# Reading a nanobody interface on an AMIN domain-containing protein

The surface this nanobody covers is built mainly from strands and neighbouring loops, where charged side chains lie beside a patch of isoleucine, alanine and proline. It belongs to an AMIN domain-containing protein from Betaproteobacteria.

Target sequence: MTIRSAFAFAAALALPLASHAADPVKIEIFLGGQLKQSVTLVGPNASARFTPHEMPDTTLELRLIAPEPVILEMKETAGQGAGSEAIGRIKLVSAGSSVAVADIKGNRFHNPYVLVRKD

Starting nanobody: QVQLQESGGGLVQPGGSLRLSCAASGFTFSKHYFYWVRQAPEKGLEWVSTIDGKEGETYYKDSVKGRFTVSRDNAKNTLYLQMNSLKPEDAAQYYCATGLSWSSNPKYRGQGTQVTVSS

The two are predicted to dock like this:
């Protein structure tokens, strides 16, 4: 069995300790396996607001709460009226890690987003 | 008008302690995340700590965990950073900053307070 040597994540994980302020945090957001948005957050109070690809009735807002580990707060506004907003926190420990929001207890998001950390 | 004013910096020997204060006005203090960030001459802006506005959760850069404590006094609209076991690497201009809950205006910070660590 050739071990998954293509998963050289160990070498990549050995370098995260050298971070300074302003290192970018790169996030990709998927729905149904399709990329809907790429976002770069720079700085400890960075935020971004956008309408994901092909989702014209949806606004997502991301805020970087902490860069070590990466903790995001995300707000989804989908549709109109009461219940259109959902807020949740998403922890992405290392580059390449991912979170499916459907796995978050108490999540109220209207769509089953997957967020992937790409930095 | 949103205003933040840092104080409590000074000169201290390695191993010493300082408590920084951040006086806040012009907004609902209890609803905001607050950040401590610092900047040393040879480095960019570096995240130090975050405190949650609602639930008081705290987050720390790994190099300061166990030495620094962020706290808040909602009655005085004041944020604190207790810094113990100070090291030369902690010498910097320290700023408090806030990001509004879901407004797009995360740039509020004061003029900073200088922390110098020397033997």
């Amino acid at each position: 069995m050739t071990i998954r040597s293509a998963f050289a994540f160990a070498a990549a994980l050995a370098l995260p300790l050298a971070s300074h302020a302003a290192d970018p945090v790169k996030i990709e957001i998927f729905l149904g396996g399709q990329l809907k948005q790429s976002v770069t957050l720079v700085g400890p109070n960075a935020s971004a607001r956008f309408t994901p690809h092909e989702m014209p009735d949806t606004t997502l807002e991301l805020r970087l709460i902490a860069p070590e580990p990466v903790i995001l707060e995300m707000k989804e506004t989908a549709g109109q009226g009461a219940g259109s907003e959902a807020i949740g926190r998403i922890k992405l420990v290392s580059a390449g890690s991912s979170v499916a929001v459907a796995d978050i207890k108490g999540n109220r998001f209207h769509n089953p987003y997957v967020l992937v950390r790409k930095d | 008008q949103v205003q933040l004013q840092e104080s409590g910096g000074g000169l201290v020997q390695p191993g010493g302690s300082l408590r920084l204060s951040c006086a806040a006005s012009g907004f609902t203090f209890s609803k905001h995340y607050f950040y401590w960030v610092r900047q040393a001459p040879e480095k960019g802006l570096e995240w130090v700590s975050t405190i949650d506005g609602k639930e008081g959760e705290t987050y720390y850069k790994d190099s300061v965990k166990g030495r620094f404590t962020v706290s808040r006094d909602n009655a005085k609209n004041t944020l604190y950073l207790q810094m113990n076991s100070l090291k030369p690497e902690d010498a910097a201009q320290y700023y408090c900053a806030t990001g509004l809950s879901w407004s797009s205006n995360p740039k509020y910070r004061g003029q900073g307070t200088q922390v110098t660590v020397s033997s």

Every structure here, and every rise, fall or tie, is a computed estimate rather than a measurement. Numbering runs sequentially along each chain, without an antibody scheme. Each mutant is made from the reference, the best design so far, and compared with it.

## Y33S and W102F

Q: What happens when aromatic side chains in CDR1 and CDR3 shrink together?

A: With Y33S and W102F, computed binding goes down sharply. In the reference, binder Tyr33 rests against target Arg63 and Ile65 and hydrogen-bonds to Glu73, while binder Trp102 covers target Glu61, Arg63, Glu73, Met74 and Lys75. The mutant cannot be placed reliably, and neither substitution can be blamed alone.

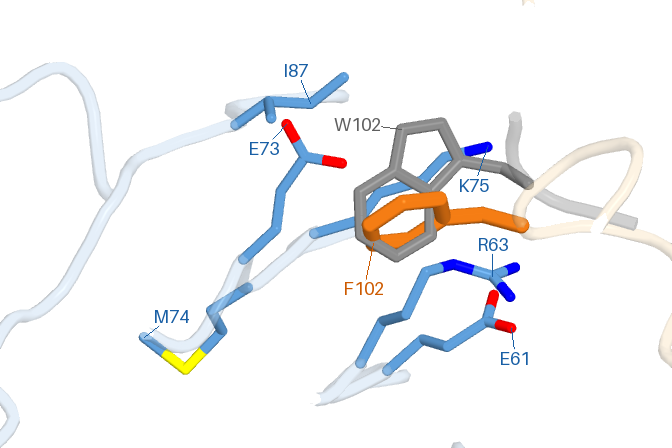
W102F beside target Glu61, Arg63, Glu73 and Lys75, with the old side chain gray, the new one orange and target residues blue. Throughout, dashed lines are the polar contacts of just the one model drawn; the text follows the consensus of the predictions, so the two can differ.

## Y33N and W102F

Q: How does asparagine at position 33 fare in the same pairing?

A: Y33N with W102F also scores far below the reference, again without a dependable pose. Like serine, asparagine can hydrogen-bond but lacks tyrosine's reach and flat face, which may contribute.

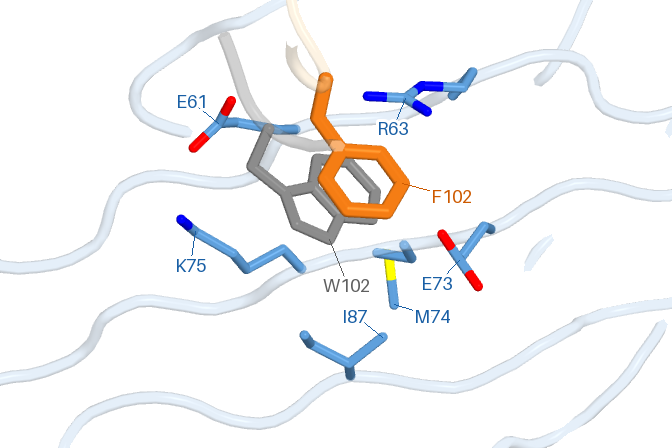
W102F, with the mutant laid onto the earlier pose, near target Glu61, Arg63 and Glu73.

## D52E

Q: What does lengthening a CDR2 acid by one carbon do?

A: D52E sends computed binding far down. Binder Asp52 forms a salt bridge with target Arg89. Glutamate keeps the charge, but the mutant has no trustworthy pose from which to read a cause.

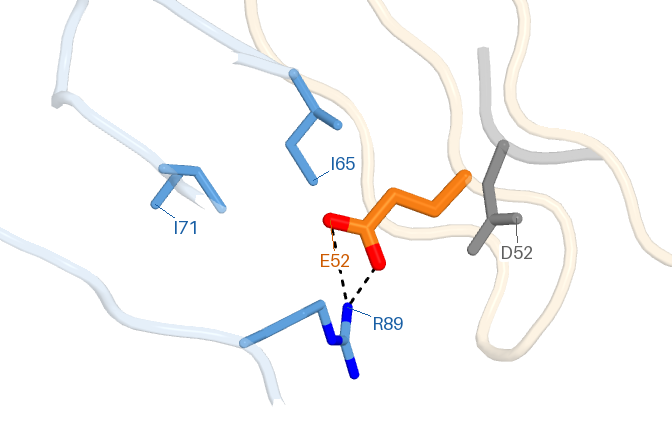
D52E near target Ile65, Ile71 and Arg89.

## D52E and K107L

Q: What if a CDR3 lysine becomes leucine at the same time?

A: D52E with K107L scores above the reference, and both are carried forward. Binder Lys107 has no lasting contact, whereas Leu107 nestles against target Leu17, Pro44 and Asn45 and makes a backbone hydrogen bond with Leu17. Binder Glu52 bridges to target Arg89, though it sits near the like-charged Glu73.

The pose shifts, bringing binder Gln1 and Val2 onto target Leu13 and Ala14, while some contacts, including binder Val37 on target Pro44, disappear. Since D52E alone fares badly, the credit goes to K107L, probably because leucine suits these largely nonpolar neighbours.

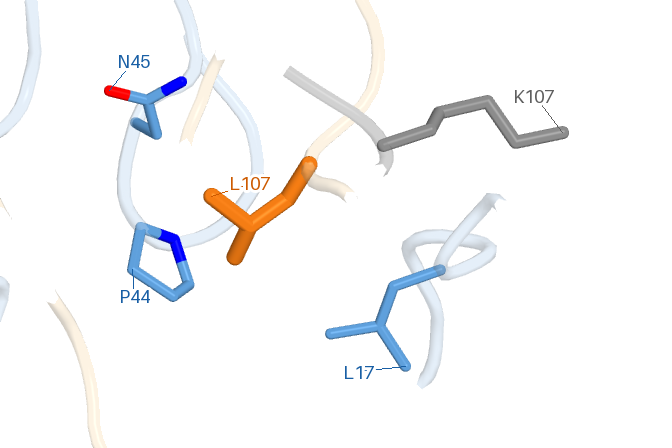
K107L near target Leu17, Pro44 and Asn45, with the old binder laid onto the new pose.

## W102F

Q: What does the smaller CDR3 ring do by itself?

A: W102F scores about level with the reference and is not kept. Binder Trp102 lies against target Glu61, Arg63 and Glu73, with a backbone hydrogen bond to Ser47; Phe102 only grazes Arg63. A hydrogen bond gained between binder Tyr59 and target Arg89 may offset the loss.

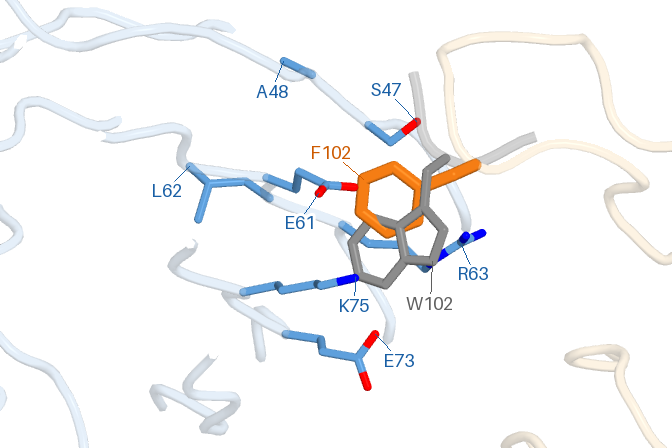
W102F among target Ser47, Glu61, Arg63 and Glu73.

## G99S

Q: Does giving this CDR3 glycine a small polar side chain matter?

A: G99S leaves computed binding essentially unchanged, so glycine stays. Serine turns a glancing contact with target Asn45 into a hydrogen bond. However, the pose moves and binder Gln1 and Val2 leave target Leu13 and Ala14, so gains and losses may cancel.

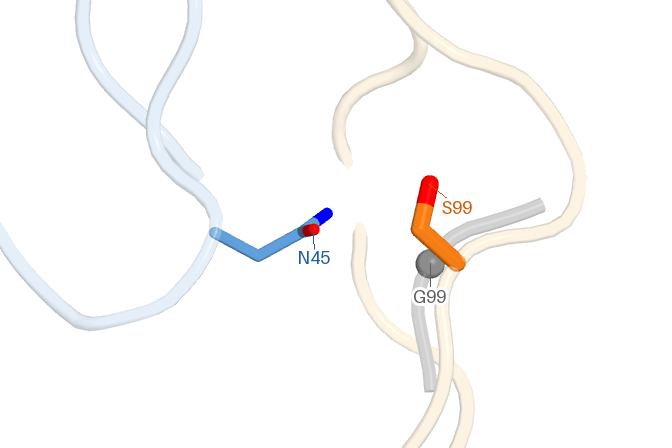
G99S beside target Asn45, with the old binder laid onto the new pose.

## L107T

Q: How does threonine compare with leucine at position 107?

A: Computed binding goes down with L107T. Threonine merely brushes target Ala12 and Asn45, giving up leucine's packing and its backbone bond to target Leu17. The pose shifts and the binder's N-terminal contacts go too. A shorter, more polar side chain probably fills this site poorly.

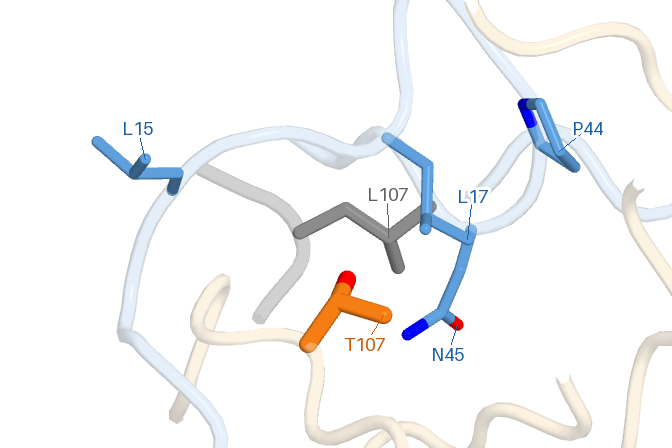
L107T near target Leu15, Leu17, Pro44 and Asn45.

## F34M

Q: What follows when a CDR1 phenylalanine becomes a flexible methionine?

A: The F34M mutant scores above the reference and replaces it. Neither side chain holds a contact with the target. Binder Glu52 no longer crowds target Glu73, which hints at an indirect adjustment, but direct contacts do not explain the gain.

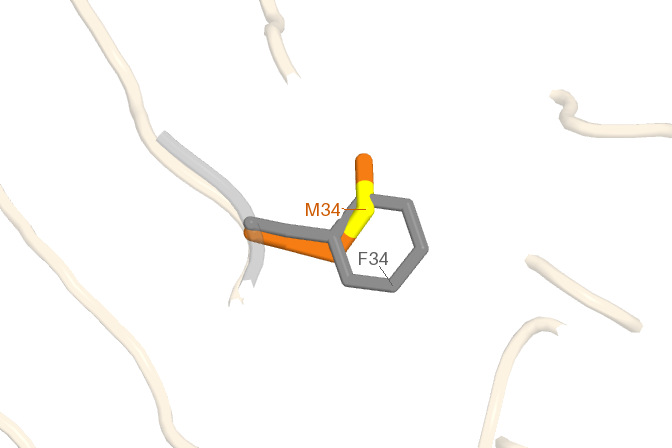
F34M, with no target residue close enough to draw.

## P106S

Q: What comes of exchanging the CDR3 proline for serine?

A: P106S makes little difference to computed binding, and proline remains. A faint touch on target Pro16 gives way to an equally faint one on Asn45.

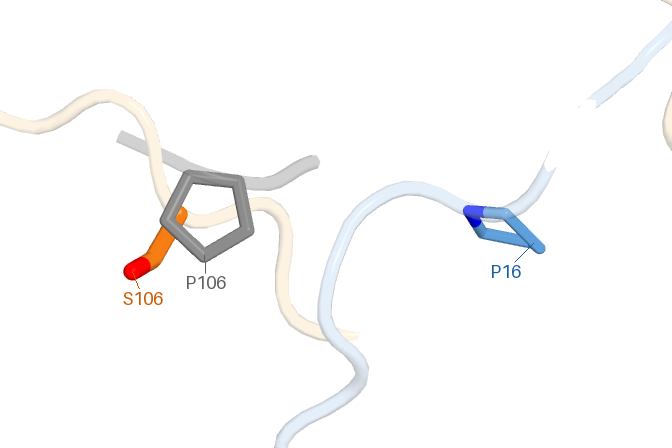
P106S beside target Pro16.

## Y33A

Q: What if position 33 alone is trimmed to alanine?

A: Y33A scores far below the reference. Binder Tyr33 lies against target Arg63, Ile65 and Glu73 and hydrogen-bonds to Glu73 and Arg89, while alanine scarcely reaches Arg63. Contacts gained elsewhere do not compensate. Tyrosine's ring and hydroxyl appear well matched to this partly nonpolar, partly charged spot.

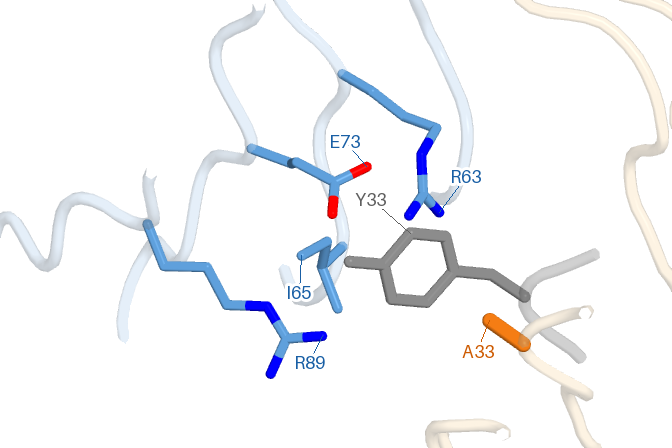
Y33A among target Arg63, Ile65, Glu73 and Arg89.

## E52Y and L107W

Q: How do large aromatics fare at positions 52 and 107?

A: E52Y with L107W brings computed binding down. Binder Tyr52 still leans on target Arg89 but cannot form glutamate's salt bridge. Binder Trp107 covers target Leu17, Pro44 and Asn45 without leucine's backbone bond. Either loss could be responsible.

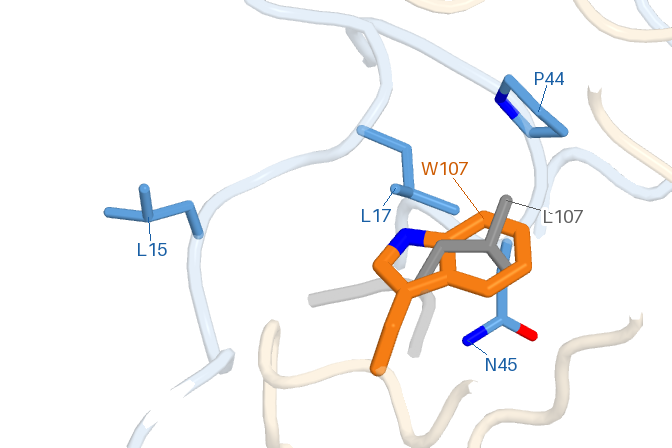
L107W near target Leu15, Leu17, Pro44 and Asn45.

## Y33F and W102F

Q: What happens with phenylalanine at both 33 and 102?

A: Together, Y33F and W102F score below the reference. Binder Phe33 stays against target Ile65 and Glu73 but loses the hydrogen bonds to Glu73 and Arg89. Binder Phe102 retains only target Glu61 and Lys75. Because W102F alone is neutral on an earlier reference, the missing hydroxyl is the likelier cause.

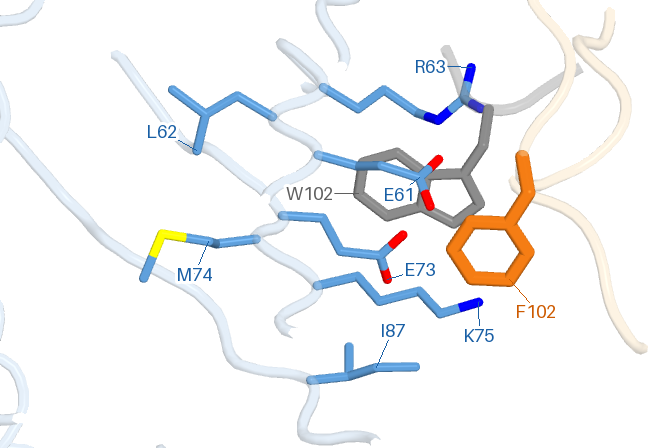
W102F among target Glu61, Leu62, Arg63, Glu73 and Lys75.

## Y35T and Y108F

Q: What does replacing a tyrosine in both CDR1 and CDR3 do?

A: Computed binding drops with Y35T and Y108F. Binder Tyr35 spans target Pro44, Asn45 and Ile65 and hydrogen-bonds to Asn45; threonine keeps only the packing on Asn45. Binder Phe108 loses tyrosine's contact with target Pro16. The pose also shifts and binder Tyr33 loses its hydrogen bonds, so the cost may extend beyond the substituted sites.

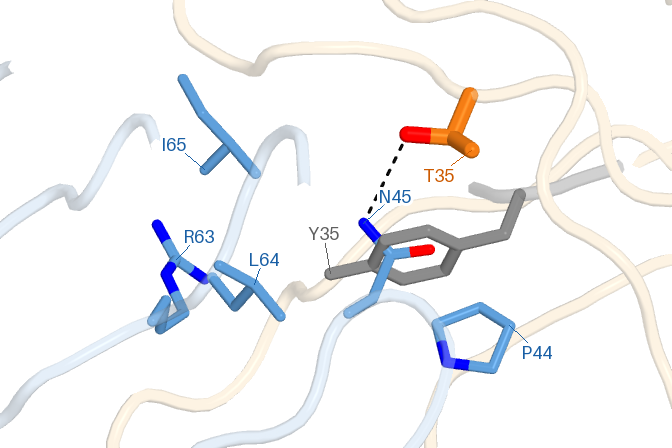
Y35T near target Pro44, Asn45 and Ile65.

## E52Y and G99D

Q: Suppose an acid leaves position 52 and another appears at 99?

A: E52Y with G99D scores far below the reference. Binder Tyr52 loses the salt bridge to target Arg89, while Asp99, replacing a glycine that skims target Asn45, gains one to target Arg63. Binder Glu57 also pairs with target Arg89, so the contacts explain the large fall poorly. Burying a charge or restricting the loop may be costly.

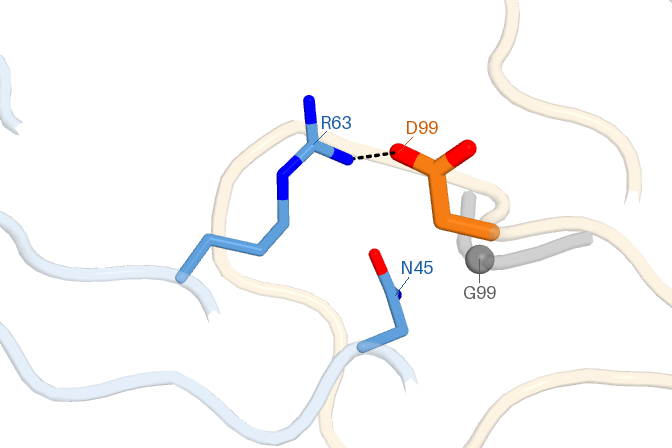
G99D beside target Asn45 and Arg63.

## T50M and E55W

Q: How does CDR2 respond to larger, more hydrophobic side chains?

A: T50M and E55W take computed binding steeply down. Binder Met50 touches target Ile65 but lacks threonine's hydrogen bond to its backbone, and binder Tyr59 comes off target Ala66. Position 55 makes no stable contact before or after. The lost bond is a plausible cause, though neither substitution is tested alone.

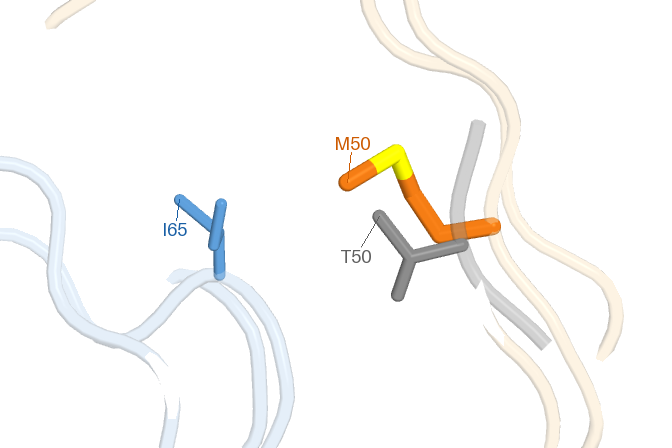
T50M beside target Ile65.

## S103I

Q: What about isoleucine in place of a CDR3 serine?

A: S103I roughly ties with the reference and is not retained. Serine lightly touches target Ser47, Arg49 and Glu61, whereas isoleucine settles against Arg49. That extra packing apparently adds little.

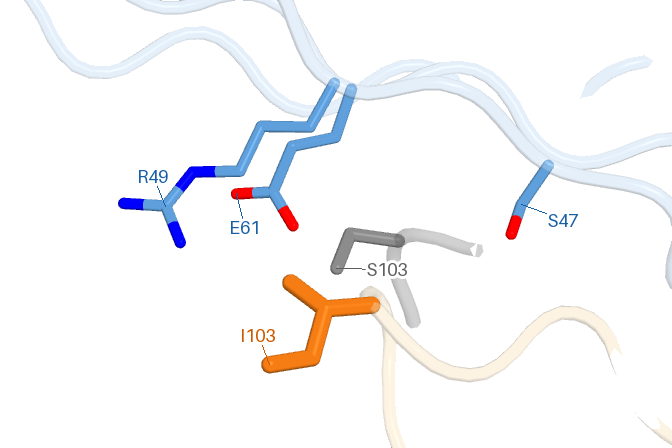
S103I near target Ser47, Arg49 and Glu61.

## Y33W and L107Y

Q: What results from enlarging both positions 33 and 107?

A: The Y33W and L107Y mutant scores below the reference. Binder Trp33 keeps the hydrogen bond to target Glu73 but only packs against Arg89. Binder Tyr107 still meets target Leu17 and Asn45, with its backbone bond moving from Leu17 to Leu15. Either ring may fit less well than the residue it replaces.

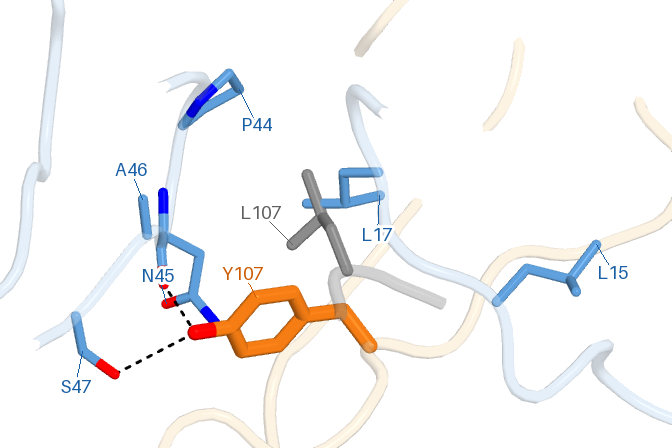
L107Y near target Leu15, Leu17, Pro44 and Asn45.

## G99F and Y108I

Q: What if CDR3 gains a ring at 99 and gives one up at 108?

A: With G99F and Y108I, computed binding goes down. Binder Phe99 presses on target Asn45 and Arg63, where glycine offers almost nothing, but binder Ile108 loses target Pro16. In the shifted pose, binder Tyr35 gives up its packing on target Pro44 and its bond to Asn45, bonding to the Leu64 backbone instead. This rearrangement may outweigh the added packing.

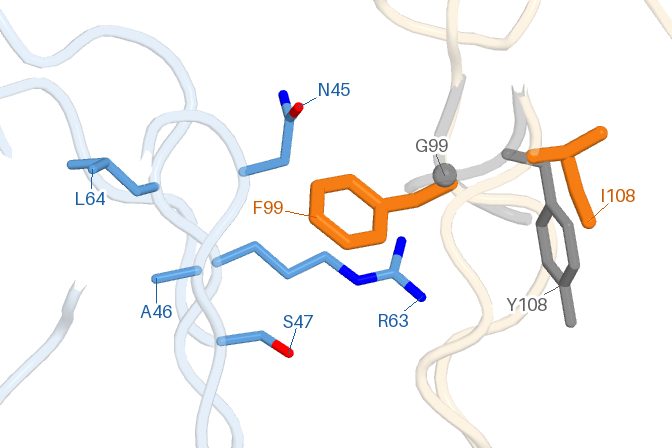
G99F and Y108I near target Asn45, Arg63 and Leu64, with the old binder laid onto the new pose.

## P106T

Q: How does threonine fare in place of the CDR3 proline?

A: P106T scores above the reference and is kept. Where proline only skims target Pro16, threonine rests on Ala14. Binder Asn105 gains a hydrogen bond to the backbone of target Ser47, and binder Gln111 reaches target Ala10. Since serine here is neutral, removing proline seems insufficient, and threonine's extra methyl group may make the difference.

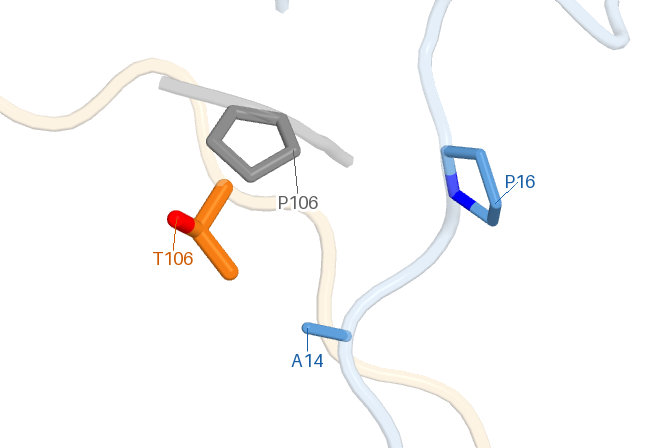
P106T beside target Ala14 and Pro16.

## What this target wants from a binder

The best design overall carries F34M, D52E, P106T and K107L. It scores far above the start, and its predicted interface is moderately confident.

Its sequence: QVQLQESGGGLVQPGGSLRLSCAASGFTFSKHYMYWVRQAPEKGLEWVSTIEGKEGETYYKDSVKGRFTVSRDNAKNTLYLQMNSLKPEDAAQYYCATGLSWSSNTLYRGQGTQVTVSS

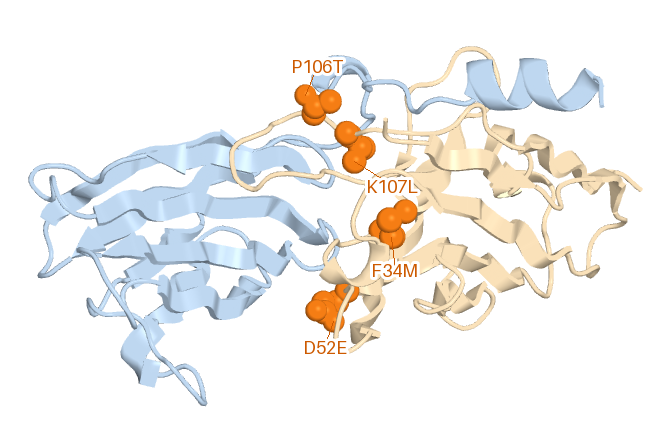
The whole final complex, with the target pale blue, the binder pale orange and side chains that differ from the start as orange spheres.

The predictions favor tyrosine at binder position 33, with its ring on target Ile65 and its hydroxyl bonding to Glu73 and Arg89. Binder Tyr35, Trp47 and Tyr59 extend the aromatic cover over target Pro44 and the stretch around Ile65. Paired substitutions suggest keeping binder Tyr35, Thr50 for its bond to the target backbone, and an acid at 52 facing target Arg89, though glutamate there is favored only alongside K107L.

In CDR3, the predictions favor leucine at 107 and threonine at 106, which meet the target's nonpolar N-terminal segment. Methionine at binder position 34 appears to help indirectly. Binder Trp102 makes broad contact, yet phenylalanine alone is tolerated there, as are serine at 99 and isoleucine at 103.

The predictions argue against removing the ring at 33 or putting threonine at 107 and, less certainly, against larger rings at either site or bulk or charge at 99. An added salt bridge or packing contact need not raise computed binding, so each is best weighed against what the rest of the interface gives up.